The surface this nanobody covers on its target, the head-to-tail stopper, is a patch of strands bordered by loops, with hydrophobic, polar and charged side chains lying close together.

Target sequence: MNAADAIAAAWFVWPVSVQRHAGEGPYEPAFDPAVTVLGKITTKRKLVKAADGSEVISEARVSMHVNTLTIPVGSLVTFPPEFGGRTAVVLAEQRHDDGNGLTPNFYSIDLT

Starting nanobody: QVQLVESGGGLVQAGGSLRLSCAASGSIGFIAEMGWYRQAPGKQRELVATITSRGTINYADSVKGRFTISRDNAKNTVYLQMNSLKPEDTAVYYCRHLILKGRTGYDYWGQGTQVTVSS

Folding the sequences together gives this model.
């Protein structure tokens, strides 16, 4: 078991429902079917840089296994009932992967 | 650019009913989710009910079976039918719309409407 797997087993226990942004339709955005992803949920306001370079307020962050399939900006994430059950939009995403396995690697998304 | 206006709050006896409405106006993009939240004095705001663009509905356990959320997409309006009201339901009720404009998500909130349930 590498460090990323150990962290995932210990910390990423909360199921979130993820609908990945799949592009723009002629009338509305398109999304992939919802899938469940396990993560660590942090509910804290912070300033983040959005995809267009502007600064926006994030209300939550979900941290996930480093090998999580990219969850693009504009994707929808629904929190479990223990965290209020609301749906949020991905504002930014970051993948921390140093490639050596010596430090914790993870994938995170910042949410409305 | 989007304004939410709640209506339908007021004072009601326990066991009574109220219907809240929330209409959105302005430059409305894609509304991914509409919902109702409430906040009693000294408490955190809590989810009451949500409805997604696909019609998926979620209720807080404390209101399930008594409250019904619905939406009218033509009017960009969400409703909350509140039956069998209890004093514990006393709170300010806020409407929320989760809106996408392109890839950018926006939360819009109403000013709130007071619901008071007397015993």

Nothing here has been tested at the bench: the structures and all effects on binding are a model's predictions. Residues are numbered sequentially along each chain, without an antibody numbering scheme.

At the start, the binder's CDR3 lays L98 against target T87, A88 and V89, L100 against target G74 and V89, and R103 against target H21 and V73. Binder R96, in the same loop, hydrogen bonds to the backbone of target T87. From CDR1, binder F30 meets target E28 and P29, binder A32 meets target L76, and binder E33 also bonds to target T87. The binder's framework adds L47 against target G85. Each round makes one mutation in the running best, initially this design.

Round 1 tries T104R in CDR3, where the threonine has no lasting contact with the target. With T104R, the design likely ranks alongside the running best as a binder. The arginine forms a salt bridge with target D52 and a hydrogen bond to target S54, while packing elsewhere is both gained and lost. These changes may cancel, and the mutation is not kept.

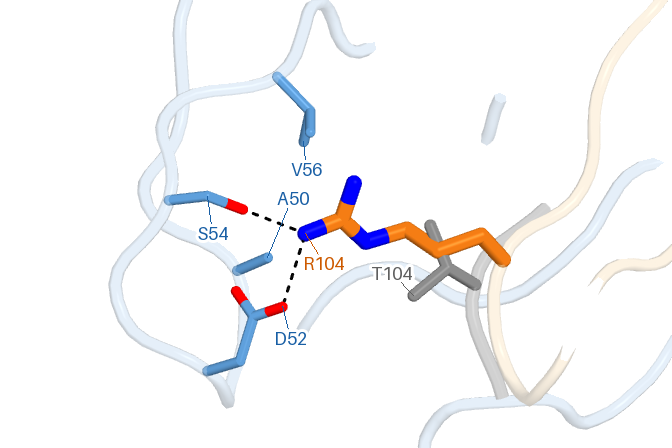
T104R near target A50, D52, S54 and V56, with the old side chain in gray, the new one in orange and target residues in blue. Throughout, dashed lines are the polar contacts of just the one model drawn; the text counts only contacts that most of the models share.

Round 2 makes L100D, replacing the leucine that rests on target G74 and V89. Predicted affinity turns out far lower, and the model cannot place the binder reliably. A charged carboxylate is probably too costly to strip of water against this nonpolar patch.

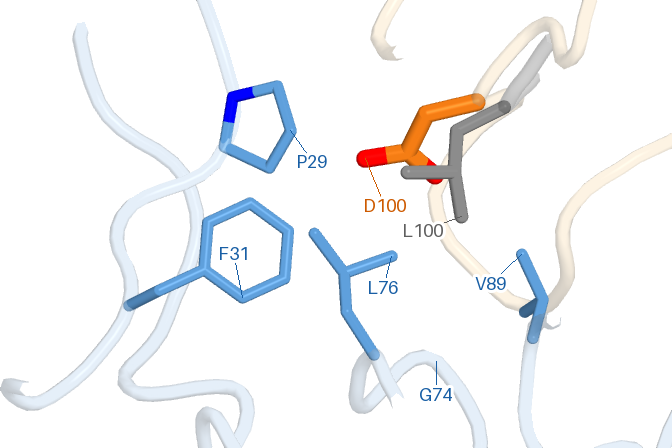
L100D laid onto the earlier design's pose, with target P29, F31, G74, L76 and V89.

Round 3 tests R103P. The arginine lies against target H21 and V73, hydrogen bonding to the histidine and to the valine's backbone. Compared with the running best, R103P is predicted to reduce affinity sharply. No dependable binding mode emerges. Proline cannot donate those hydrogen bonds, and its ring may also distort CDR3.

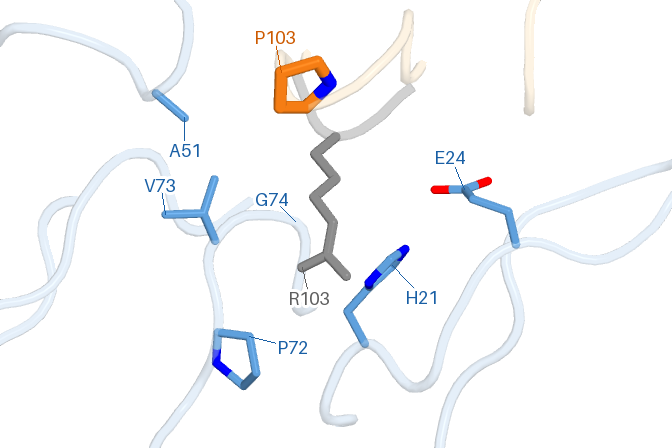
R103P beside target H21, P72, V73 and G74.

Round 4 tries R103Q at the same contact with target H21 and V73. With glutamine, the design likely ranks far below the running best, and its placement is again uncertain. Glutamine is flexible and can donate hydrogen bonds, so the site seems to need arginine's reach or positive charge.

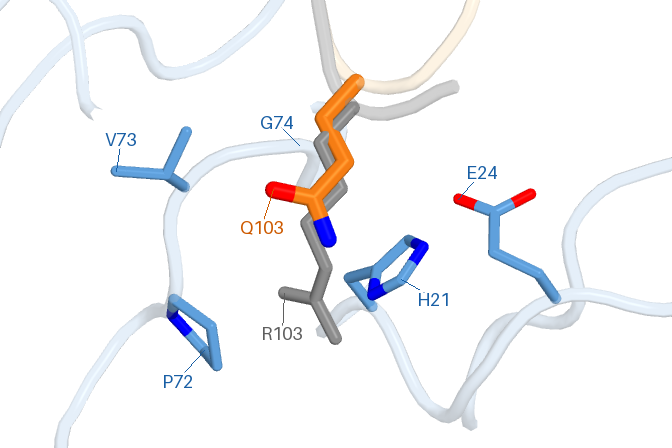
R103Q beside target H21, E24, V73 and G74.

Round 5 makes G105V, at a CDR3 glycine that only grazes target V89, L91 and T112. Computed affinity comes out much lower, with no well-defined complex. The branched side chain may not fit, or the loop may need a backbone shape that glycine adopts more easily.

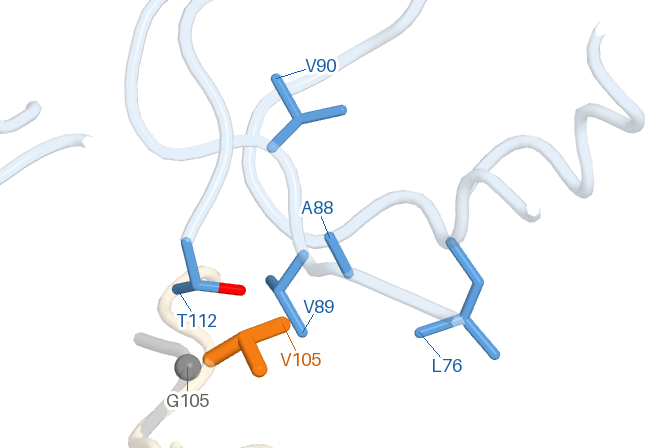
G105V laid onto the earlier design's pose, with target A88, V89, V90 and T112.

Round 6 tests E33G in CDR1. The glutamate sits against target T87 and hydrogen bonds to both its side chain and its backbone. E33G is predicted to weaken binding greatly, and the model settles on no clear arrangement. Glycine likely removes a polar anchor and loosens the binder's backbone as well.

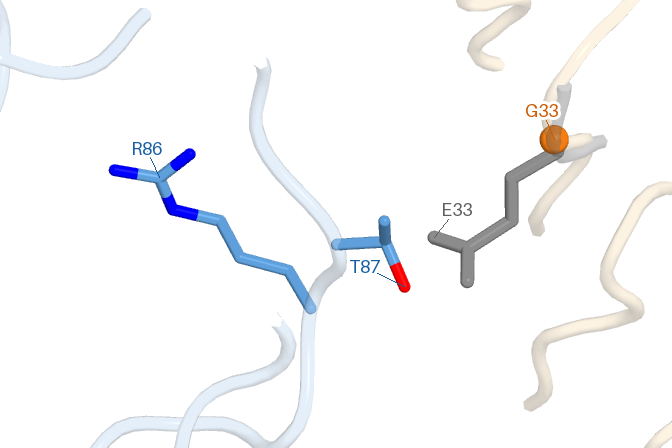
E33G laid onto the earlier design's pose, with target R86 and T87.

Round 7 tries D107H, at a CDR3 aspartate that just brushes target T112. With histidine, the design likely falls far below the running best as a binder. There is no trustworthy structure to explain this, though the bulky, rigid ring may fit poorly.

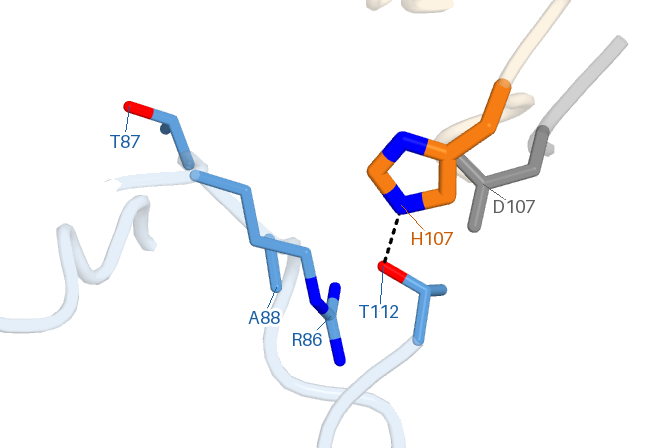
D107H near target R86, T87, A88 and T112.

Round 8 makes D107N, changing the same aspartate at the edge of target T112. Predicted affinity turns out higher, and this design becomes the running best. The asparagine settles against target T112, and binder R96 now packs against target R86. An amide keeps nearly the shape of aspartate without its charge, which may ease the approach to a surface that includes the acidic target E59.

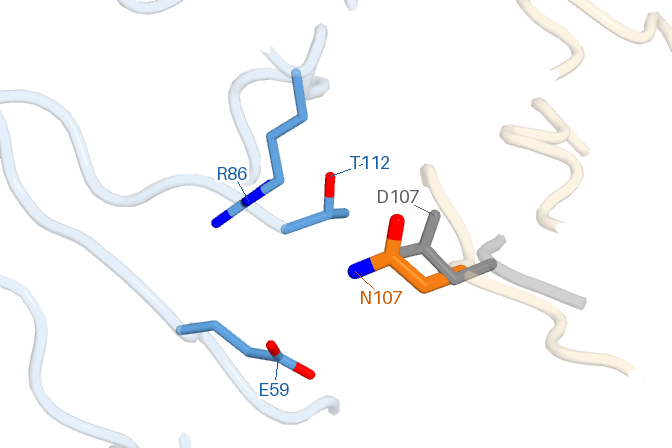
D107N near target E59, R86 and T112.

Round 9 returns to T104R, now alongside binder N107, in a design where the threonine touches target A50. The mutation is predicted to reduce affinity substantially. The arginine again pairs with target D52 and bonds to target S54, but the packing on target A50 goes, as does the hydrogen bond from binder R103 to target H21. Reaching the new partners may pull the loop away from better ones.

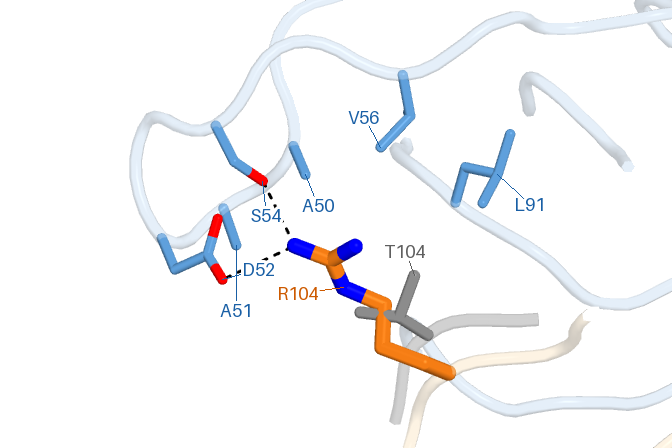
T104R in the N107 design, with target A50, D52, S54 and L91.

Round 10 tests N107Q, lengthening the amide side chain that lies against target T112. With N107Q, the design likely ranks above the running best, and it takes that place. The glutamine trades this packing for a hydrogen bond to target E59, plausibly because the extra methylene lets it reach. That gain apparently outweighs some losses: binder E33 gives up its packing and backbone bond with target T87, and binder L47 leaves target G84.

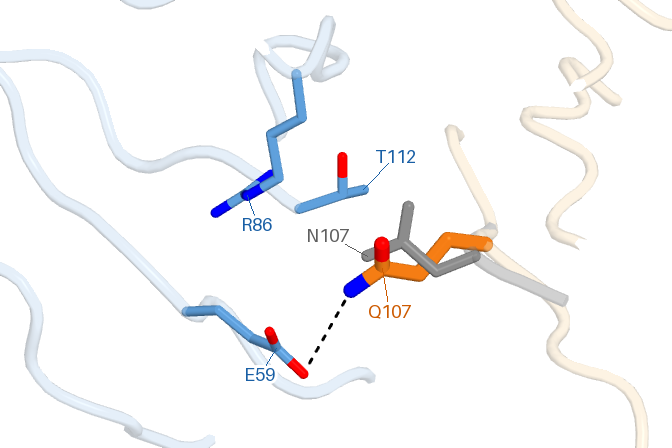
N107Q near target E59, R86 and T112.

Round 11 tries T104R with binder Q107 in place, where the threonine only skims target A50 and D52. Modelled affinity comes out lower. The bonds to target D52 and S54 form as before, binder E33 regains its backbone bond to target T87, and binder L47 returns to target G84. These contacts do not explain the decline, but they show that adding a salt bridge need not improve predicted binding.

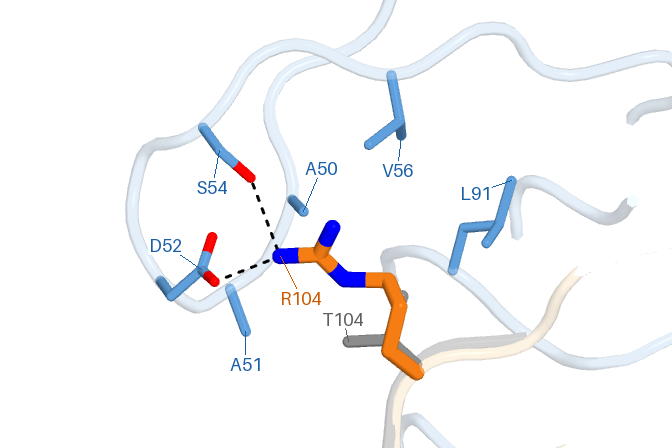
T104R in the Q107 design, with target A50, D52, S54 and L91.

Round 12 makes L98G, at the leucine that spans target T87, A88 and V89. Relative to the running best, L98G is predicted to cut affinity severely, and the binder has no reliable position on the target. Removing the side chain probably leaves a hollow over the central strand and makes CDR3 floppier.

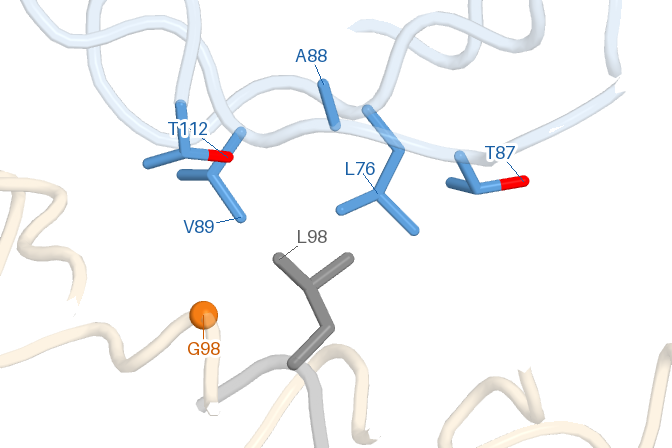
L98G with target L76, T87, A88, V89 and T112.

Round 13 tests R103K. In the running best, the arginine packs against target H21 and V73 and bonds to the valine's backbone. With lysine, the design likely ranks below the running best. The packing survives, but the backbone hydrogen bond does not. Taken with the larger predicted losses for proline and glutamine, this suggests that a long, positive side chain does part of the job and arginine's guanidinium group completes it.

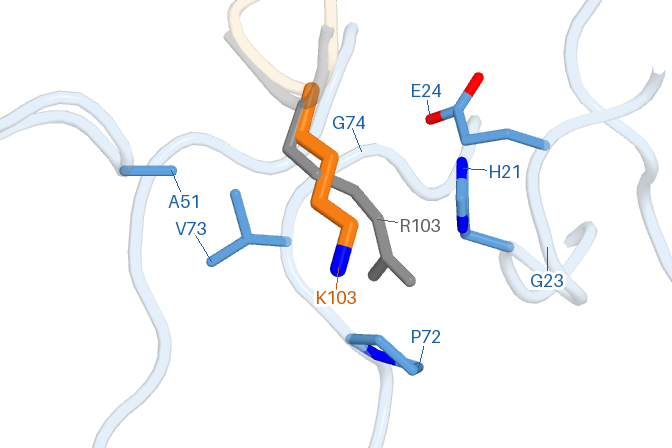
R103K beside target H21, E24, P72, V73 and G74.

Round 14 tries F30S in CDR1, where the phenylalanine leans on target E28 and P29. Affinity following F30S is computed to be lower. The serine finds no consistent partner. Binder E33 loses a hydrogen bond to target T87 and binder L98 leaves target A88, although binder L47 gains a backbone bond with target G84. The ring probably steadies this side of the interface, as aromatic groups pack well against proline.

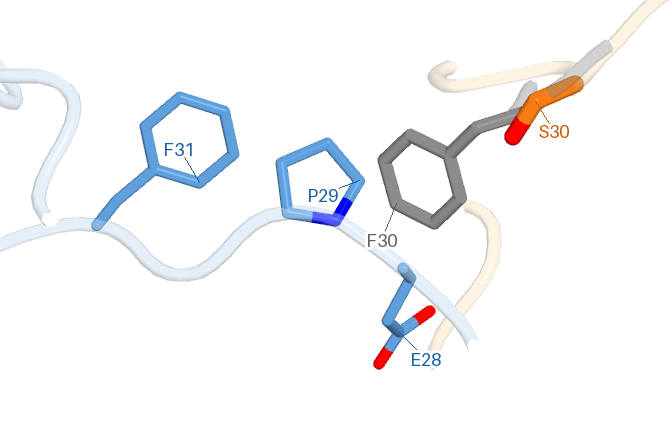
F30S with target E28, P29 and F31.

Round 15 makes R54Y in CDR2, where the arginine forms a salt bridge with target E28. The mutation is predicted to reduce affinity. The tyrosine rests on target F31 instead, and binder A32 gains contact with target L76. The added packing seemingly does not repay the lost charge pair.

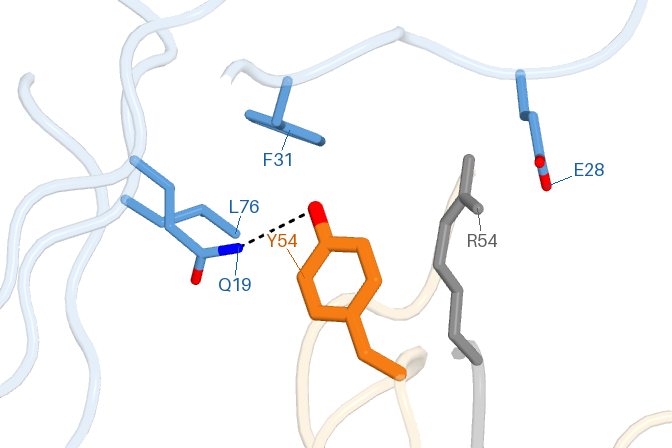
R54Y with target Q19, E28, F31 and L76.

Round 16 tests A32P, at a CDR1 alanine in only glancing contact with target L76. With A32P, the design likely ranks above the running best, and the mutation is kept. The proline sits against target L76, binder F30 adds contact with target F31, and binder E33 recovers its packing and backbone bond with target T87. The ring offers more nonpolar surface and may hold CDR1 in a shape that suits its neighbours.

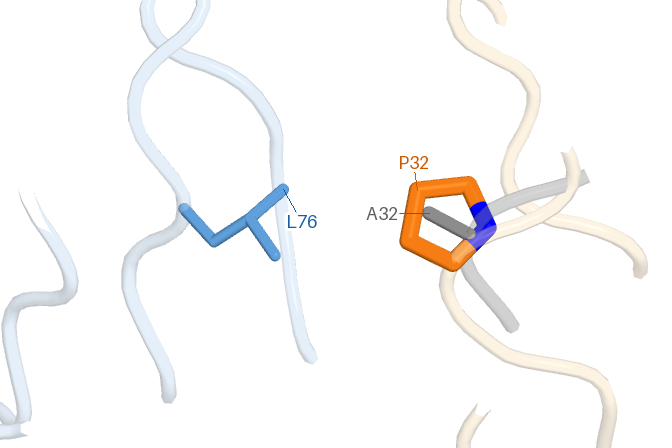
A32P beside target L76.

The best design overall is A32P+D107Q, with the glutamine reached by way of asparagine. It is predicted to bind far better than the starting nanobody, and its interface is modelled with confidence.

Final nanobody: QVQLVESGGGLVQAGGSLRLSCAASGSIGFIPEMGWYRQAPGKQRELVATITSRGTINYADSVKGRFTISRDNAKNTVYLQMNSLKPEDTAVYYCRHLILKGRTGYQYWGQGTQVTVSS

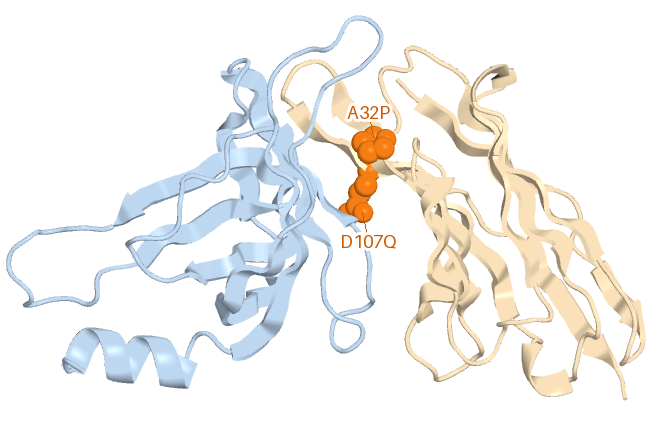
The whole final complex, with the target in pale blue, the binder in pale orange and the side chains that differ from the start as orange spheres.

For this target, the predictions favor a binder that grips the strand from target T87 to V89, using a hydrophobic side chain at binder position 98 and hydrogen bonds from binder E33. Binder R96 also bonds to this strand, though it is never varied. Elsewhere in CDR3, they favor a nonpolar residue at 100, which lies against target P29 in the final model, arginine at 103 for target H21 and V73, and glycine at 105. Binder position 107 does best with a neutral amide, especially a glutamine that reaches target E59. In the binder's other loops, they favor an aromatic ring at 30 over target P29, proline at 32 against target L76, and a positive charge at 54 facing target E28.

The changes to avoid in the binder, on these predictions, are trimming the side chains at 30, 33 or 98, putting an acid at 100, replacing the arginines at 54 or 103, and placing valine at 105 or histidine at 107. Position 104 is best left as threonine, since arginine there brings no predicted gain in any background tried, despite its salt bridge.